Client: The target is bacterial 6,7-dimethyl-8-ribityllumazine synthase.

Target sequence: MKPSEAKIGIVVARFNEVITSRLASGARNLLLRRGVKAENIIEIEVSGSFETPLAAQLLIDQKKVHGIVALGAVIKGATDHYNYVCSATSSGLMNVQLSRSVPVCFGILTCDTMEQAIDRAGGKAGNKGADVADTVLEMIMLKSSLLGNSFL

Starting minibinder: SDEDEAALSPEQKELVDLFLAIDRGNADPGADIEDFSRANRRADELMDKFSPEEFEKVRVVLKRKEQ

Consultant: All structures and binding effects here are model predictions, so experiments might show something different.

Client: What does N40R do? The binder's N40, in helix 3, lies against target N16 and E17 and hydrogen-bonds to the backbone of E17 and V18.

Consultant: Computed binding goes down, and the binder has no reliable placement. Arginine is probably too long to reproduce those backbone bonds.

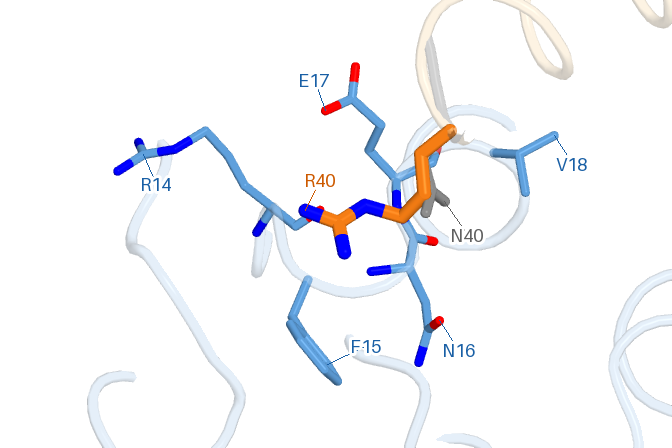
N40R overlaid on the earlier pose near target N16, E17 and V18, with the old side chain gray, the new one orange and target residues blue. In every panel, a dashed line is a polar contact in that particular model; some don't hold up in repeat predictions, and the text doesn't count them.

Client: And E56A, in helix 4? That glutamate forms a salt bridge with target K124.

Consultant: The prediction is essentially unchanged, so the start remains the incumbent. Alanine makes no lasting contact, suggesting the bridge is dispensable.

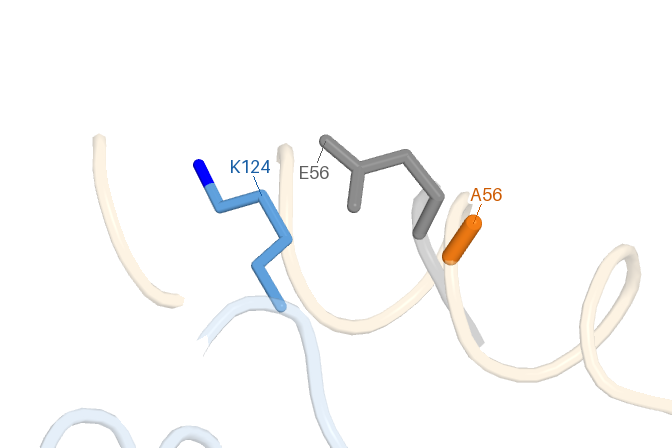
E56A beside target K124.

Client: The binder's A43 rests on target V18. What about A43Y?

Consultant: A predicted loss. No dependable bound arrangement emerges, perhaps because the ring cannot fit where a methyl group sits.

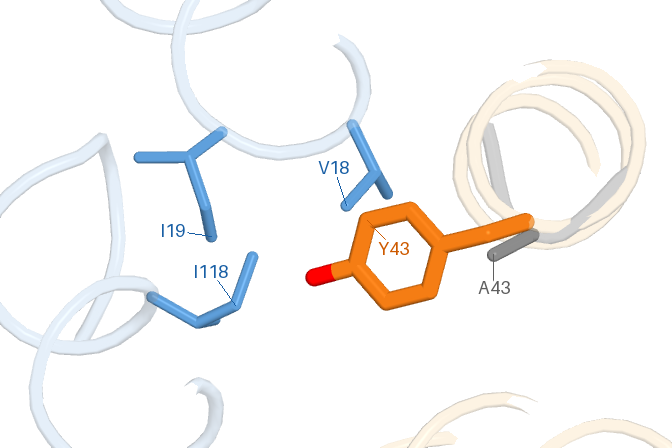
A43Y overlaid on the earlier pose near target V18, I19 and I118.

Client: How does D44S fare? This helix 3 aspartate touches target V18, hydrogen-bonds to S21, has a salt bridge and a backbone hydrogen bond with R22, and sits near E17.

Consultant: Computed binding goes up sharply, making this the incumbent. Serine keeps only the contact with target V18 here. Relief from repulsion by target E17 plausibly outweighs the lost bonds, and a neutral side chain may be easier to bury.

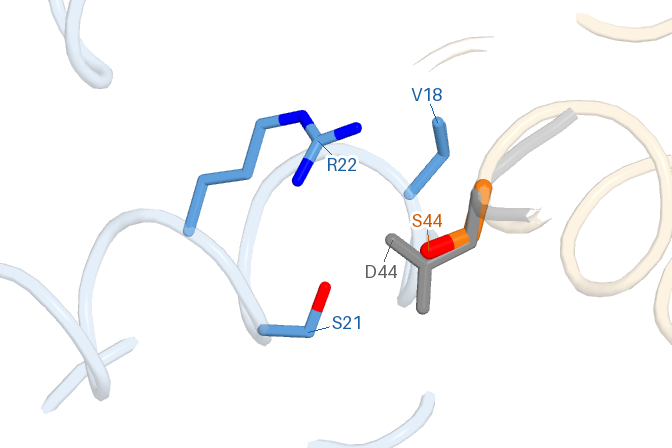
D44S with target V18, S21 and R22.

Client: With S44 in place, what does A43L do at the alanine facing target V18?

Consultant: It is strongly disfavored by the calculation, and the binder's placement becomes uncertain. Together with the tyrosine result, this suggests room for only a small side chain.

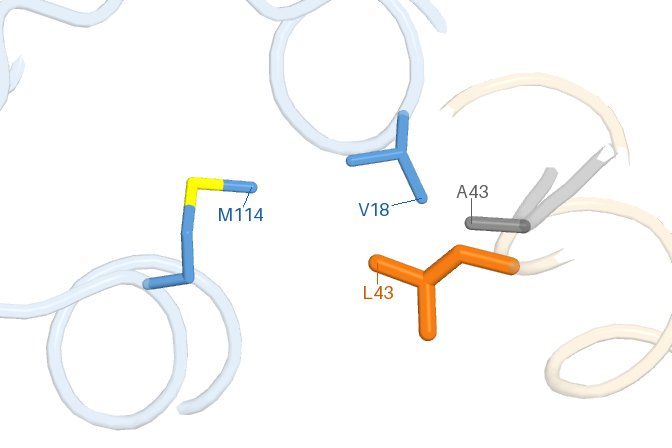
A43L near target V18 and M114.

Client: What about S37H? That helix 3 serine just grazes target E17.

Consultant: A predicted gain, so H37 joins the incumbent. Histidine lies against target R14, although the binder's D23 and E66 lose contacts with target T113, and its L62 leaves target E115. The longer reach to that loop arginine may more than compensate.

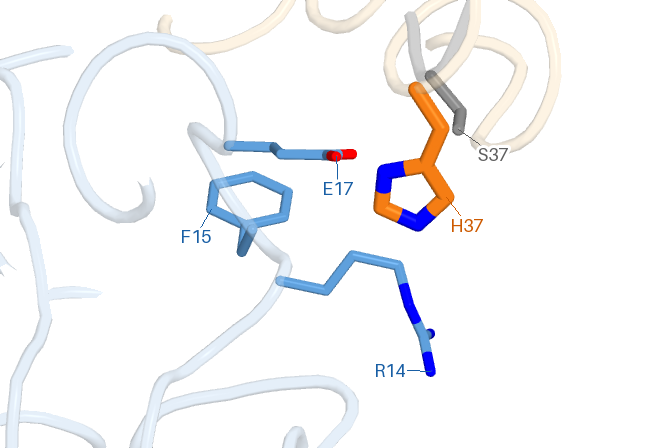
S37H with target R14, F15 and E17.

Client: And F19L/D23S, in helix 2? The phenylalanine touches target V18 and I118, while the aspartate touches target M114 and hydrogen-bonds to its backbone.

Consultant: The pair is superior by the score, and both carry forward. Leucine keeps the ring's partners and adds target M114, which serine also touches, without the hydrogen bond. The binder's N26 gains contact with target F15 and a bond to the backbone of target I75. Binder L62 reaches target M114, and binder E66 no longer has its charge near target E115. Smaller side chains may let the helix settle better, but neither mutation can be credited alone.

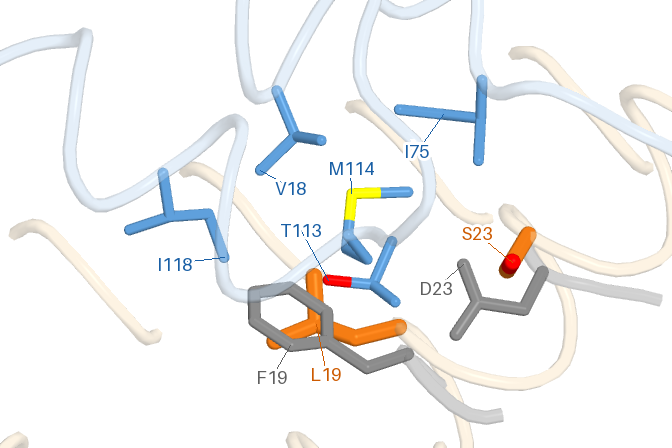
F19L/D23S with target V18, I75, M114 and I118.

Client: The binder's E66, in helix 4, now lies against target T113 and M114, bonding to the backbone of M114 and E115. What happens with E66L?

Consultant: Computed binding holds about level, and the incumbent stays. Leucine only brushes those residues, while binder N26 loses its bond to target I75 and binder L62 leaves target M114. The contacts don't explain why this costs so little.

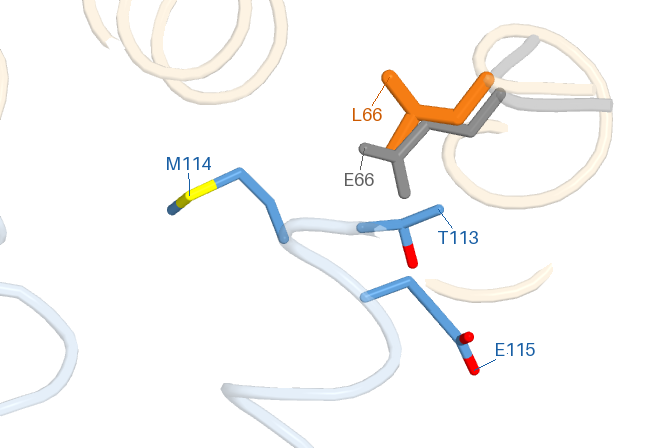
E66L with target T113, M114 and E115.

Client: What about N40Y/R41Y? The asparagine sits against target N16, E17 and V18 with its backbone bonds, while the arginine hardly reaches target E17.

Consultant: A large predicted loss, with no trustworthy bound structure. Losing the asparagine's bonds is a likely cause, though this design doesn't separate the mutations.

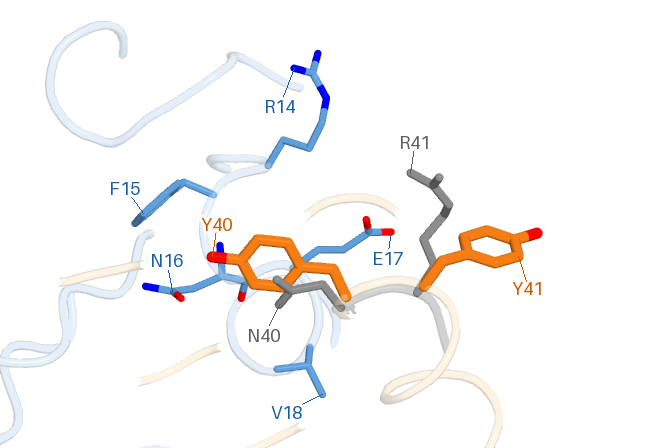
N40Y/R41Y overlaid on the earlier pose along target R14 to V18.

Client: And R41E alone, reversing the charge at that glancing contact with target E17?

Consultant: It is neither favored nor disfavored, so the binder keeps R41. Glutamate puts a like charge near target E17, but this position is probably peripheral enough for water to screen it.

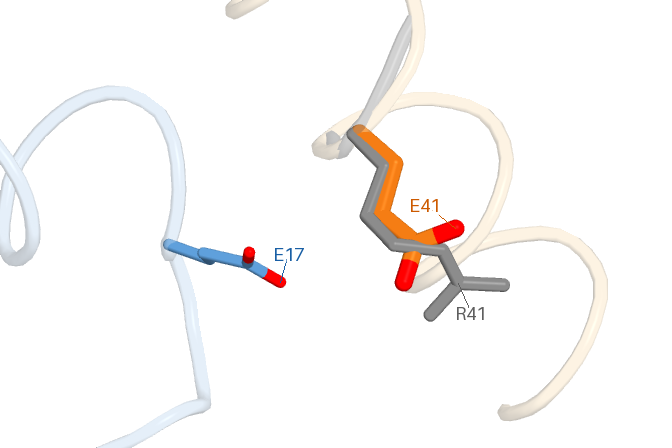
R41E beside target E17.

Client: How does N40K/E66Y do? The asparagine bonds to the target backbone at E17 and V18, and the glutamate at M114 and E115.

Consultant: Computed binding goes down steeply, and the binder cannot be placed with confidence. Since position 66 tolerates leucine, suspicion falls on the lysine, although tyrosine could contribute.

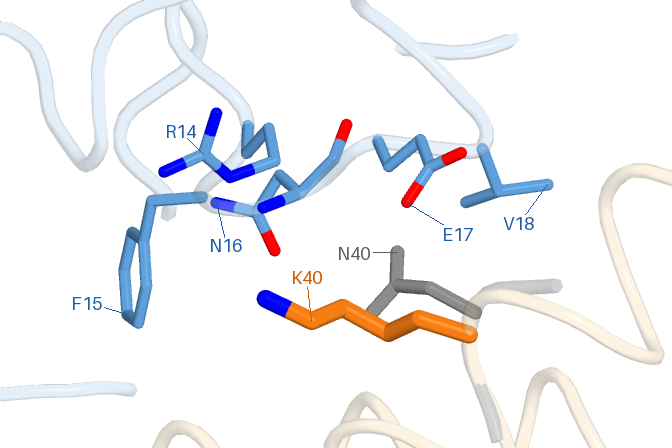
N40K along target R14 to V18.

Client: What about N40H, which puts a polar ring where the amide meets target N16, E17 and V18?

Consultant: It is far inferior by the score. Histidine keeps those contacts and the backbone bonds, so they alone don't explain the result. Elsewhere, binder N26 loses its bond to target I75, binder I33 leaves target F15, and binder F36 leaves target N16. The larger ring may wedge the neighboring surfaces apart.

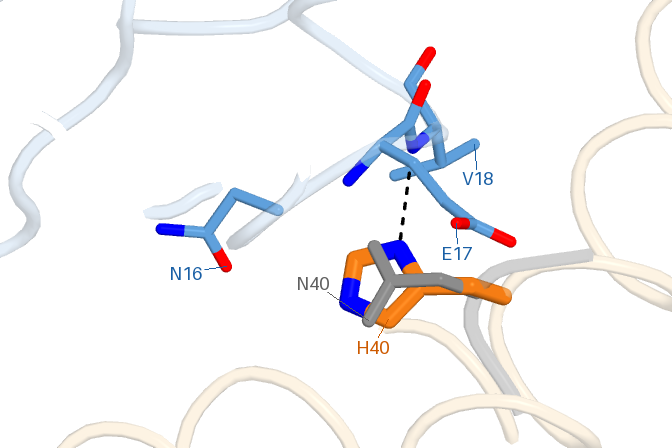
N40H with target N16, E17 and V18.

Client: And N40R on the present incumbent, where the asparagine still bonds to the backbone of target E17 and V18?

Consultant: The predicted loss is large, again without a credible placement. Any attraction to target E17 apparently cannot make up for a poor fit.

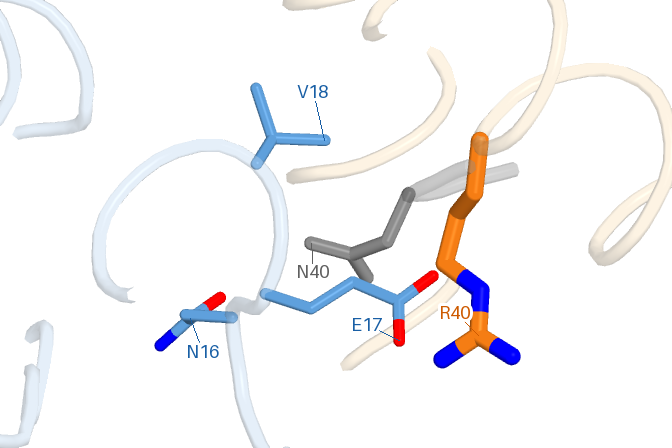
N40R with target N16, E17 and V18.

Client: What does L19F/R59E do? The leucine touches target V18, M114 and I118, and the helix 4 arginine lies against target E115 in a salt bridge.

Consultant: It is disfavored by the calculation. Phenylalanine misses target M114, and glutamate faces the like charges of target E115 and D119. The contacts that binder N26 and L62 gain with F19L/D23S also disappear. Poorer packing, repulsion or both could be responsible.

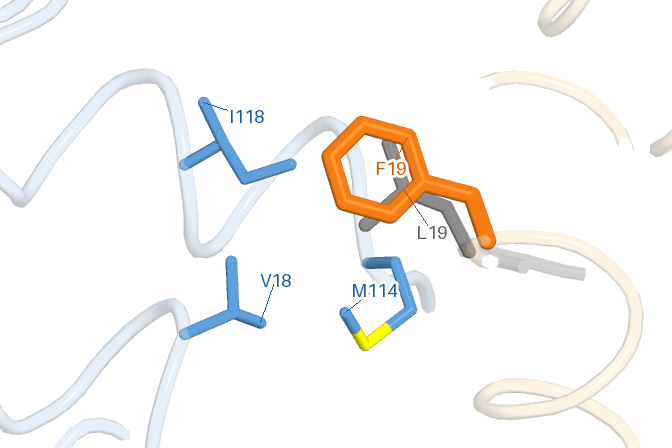
L19F with target V18, M114 and I118.

Client: The binder's I33, in helix 3, leans on target F15. What about I33T?

Consultant: There is no clear predicted change, and the incumbent stands. Threonine has no stable target contact and binder F36 leaves target N16, but binder D32 now meets target F15, which may compensate.

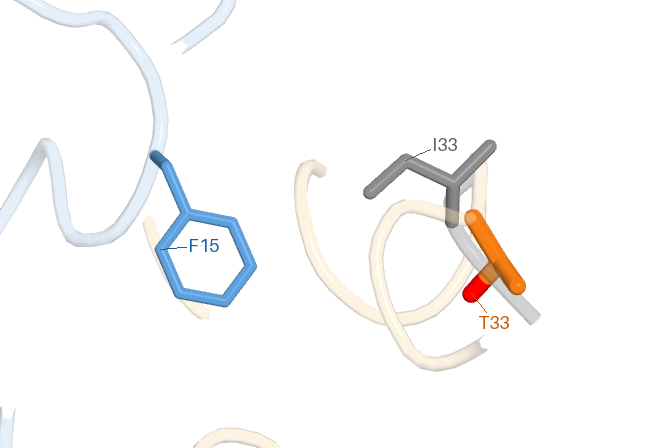
I33T beside target F15.

Client: And N40L/E66S? It replaces the side chains bonding to the target backbone at E17 and V18, and at M114 and E115.

Consultant: Computed binding goes down a long way, leaving no convincing complex. Leucine is close to asparagine in size, but its side chain cannot hydrogen-bond. That may be the cause, though serine's share is unknown.

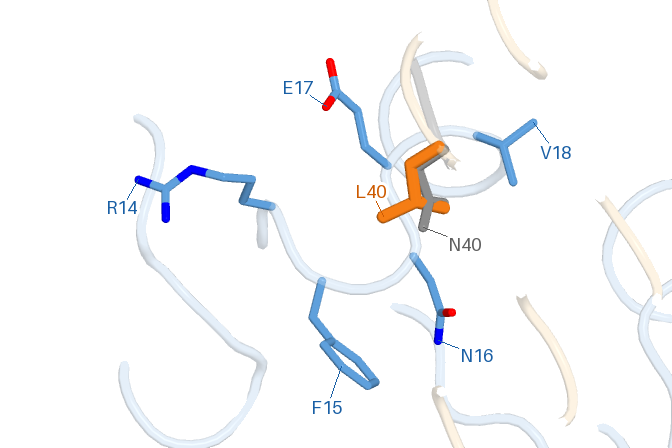
N40L overlaid on the earlier pose along target R14 to V18.

Client: Which design is best overall?

Consultant: The one carrying F19L/D23S/S37H/D44S, a large predicted gain over the start, with a confidently modelled interface.

Its sequence: SDEDEAALSPEQKELVDLLLAISRGNADPGADIEDFHRANRRASELMDKFSPEEFEKVRVVLKRKEQ

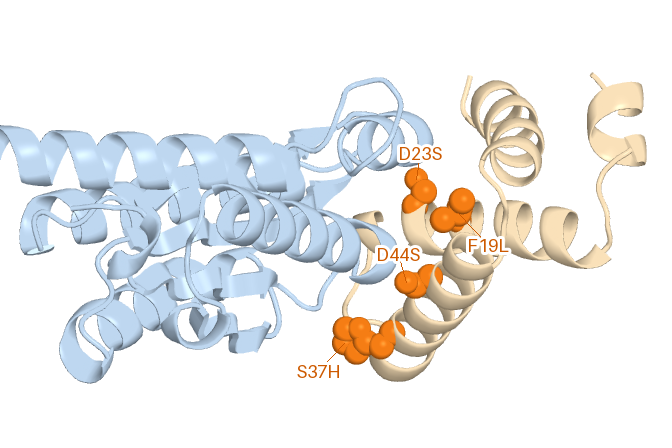
The whole final complex, with the target pale blue, the binder pale orange and the side chains of F19L/D23S/S37H/D44S as orange spheres.

Client: So what does this target want from a binder?

Consultant: The predictions favor asparagine at binder position 40, bonding to the backbone of target E17 and V18. Beside target V18, they favor small side chains: alanine at 43 and neutral serine at 44. Histidine at 37 reaches target R14.

Around these, the binder's nonpolar L19, I22, M47, F55 and L62 cover target M114 and I118, with L19 and S23 favored as a pair. Binder N26 and F36 meet target F15 and N16. Binder D48 and R59 form salt bridges with target R22 and E115 respectively, though neither is tested alone. Binder positions 33, 41, 56 and 66 each tolerate the one mutation tried there in isolation.

The predictions argue against replacing the binder's N40, adding bulk at 43, keeping aspartate at 44 near target E17, or combining phenylalanine at 19 with glutamate at 59.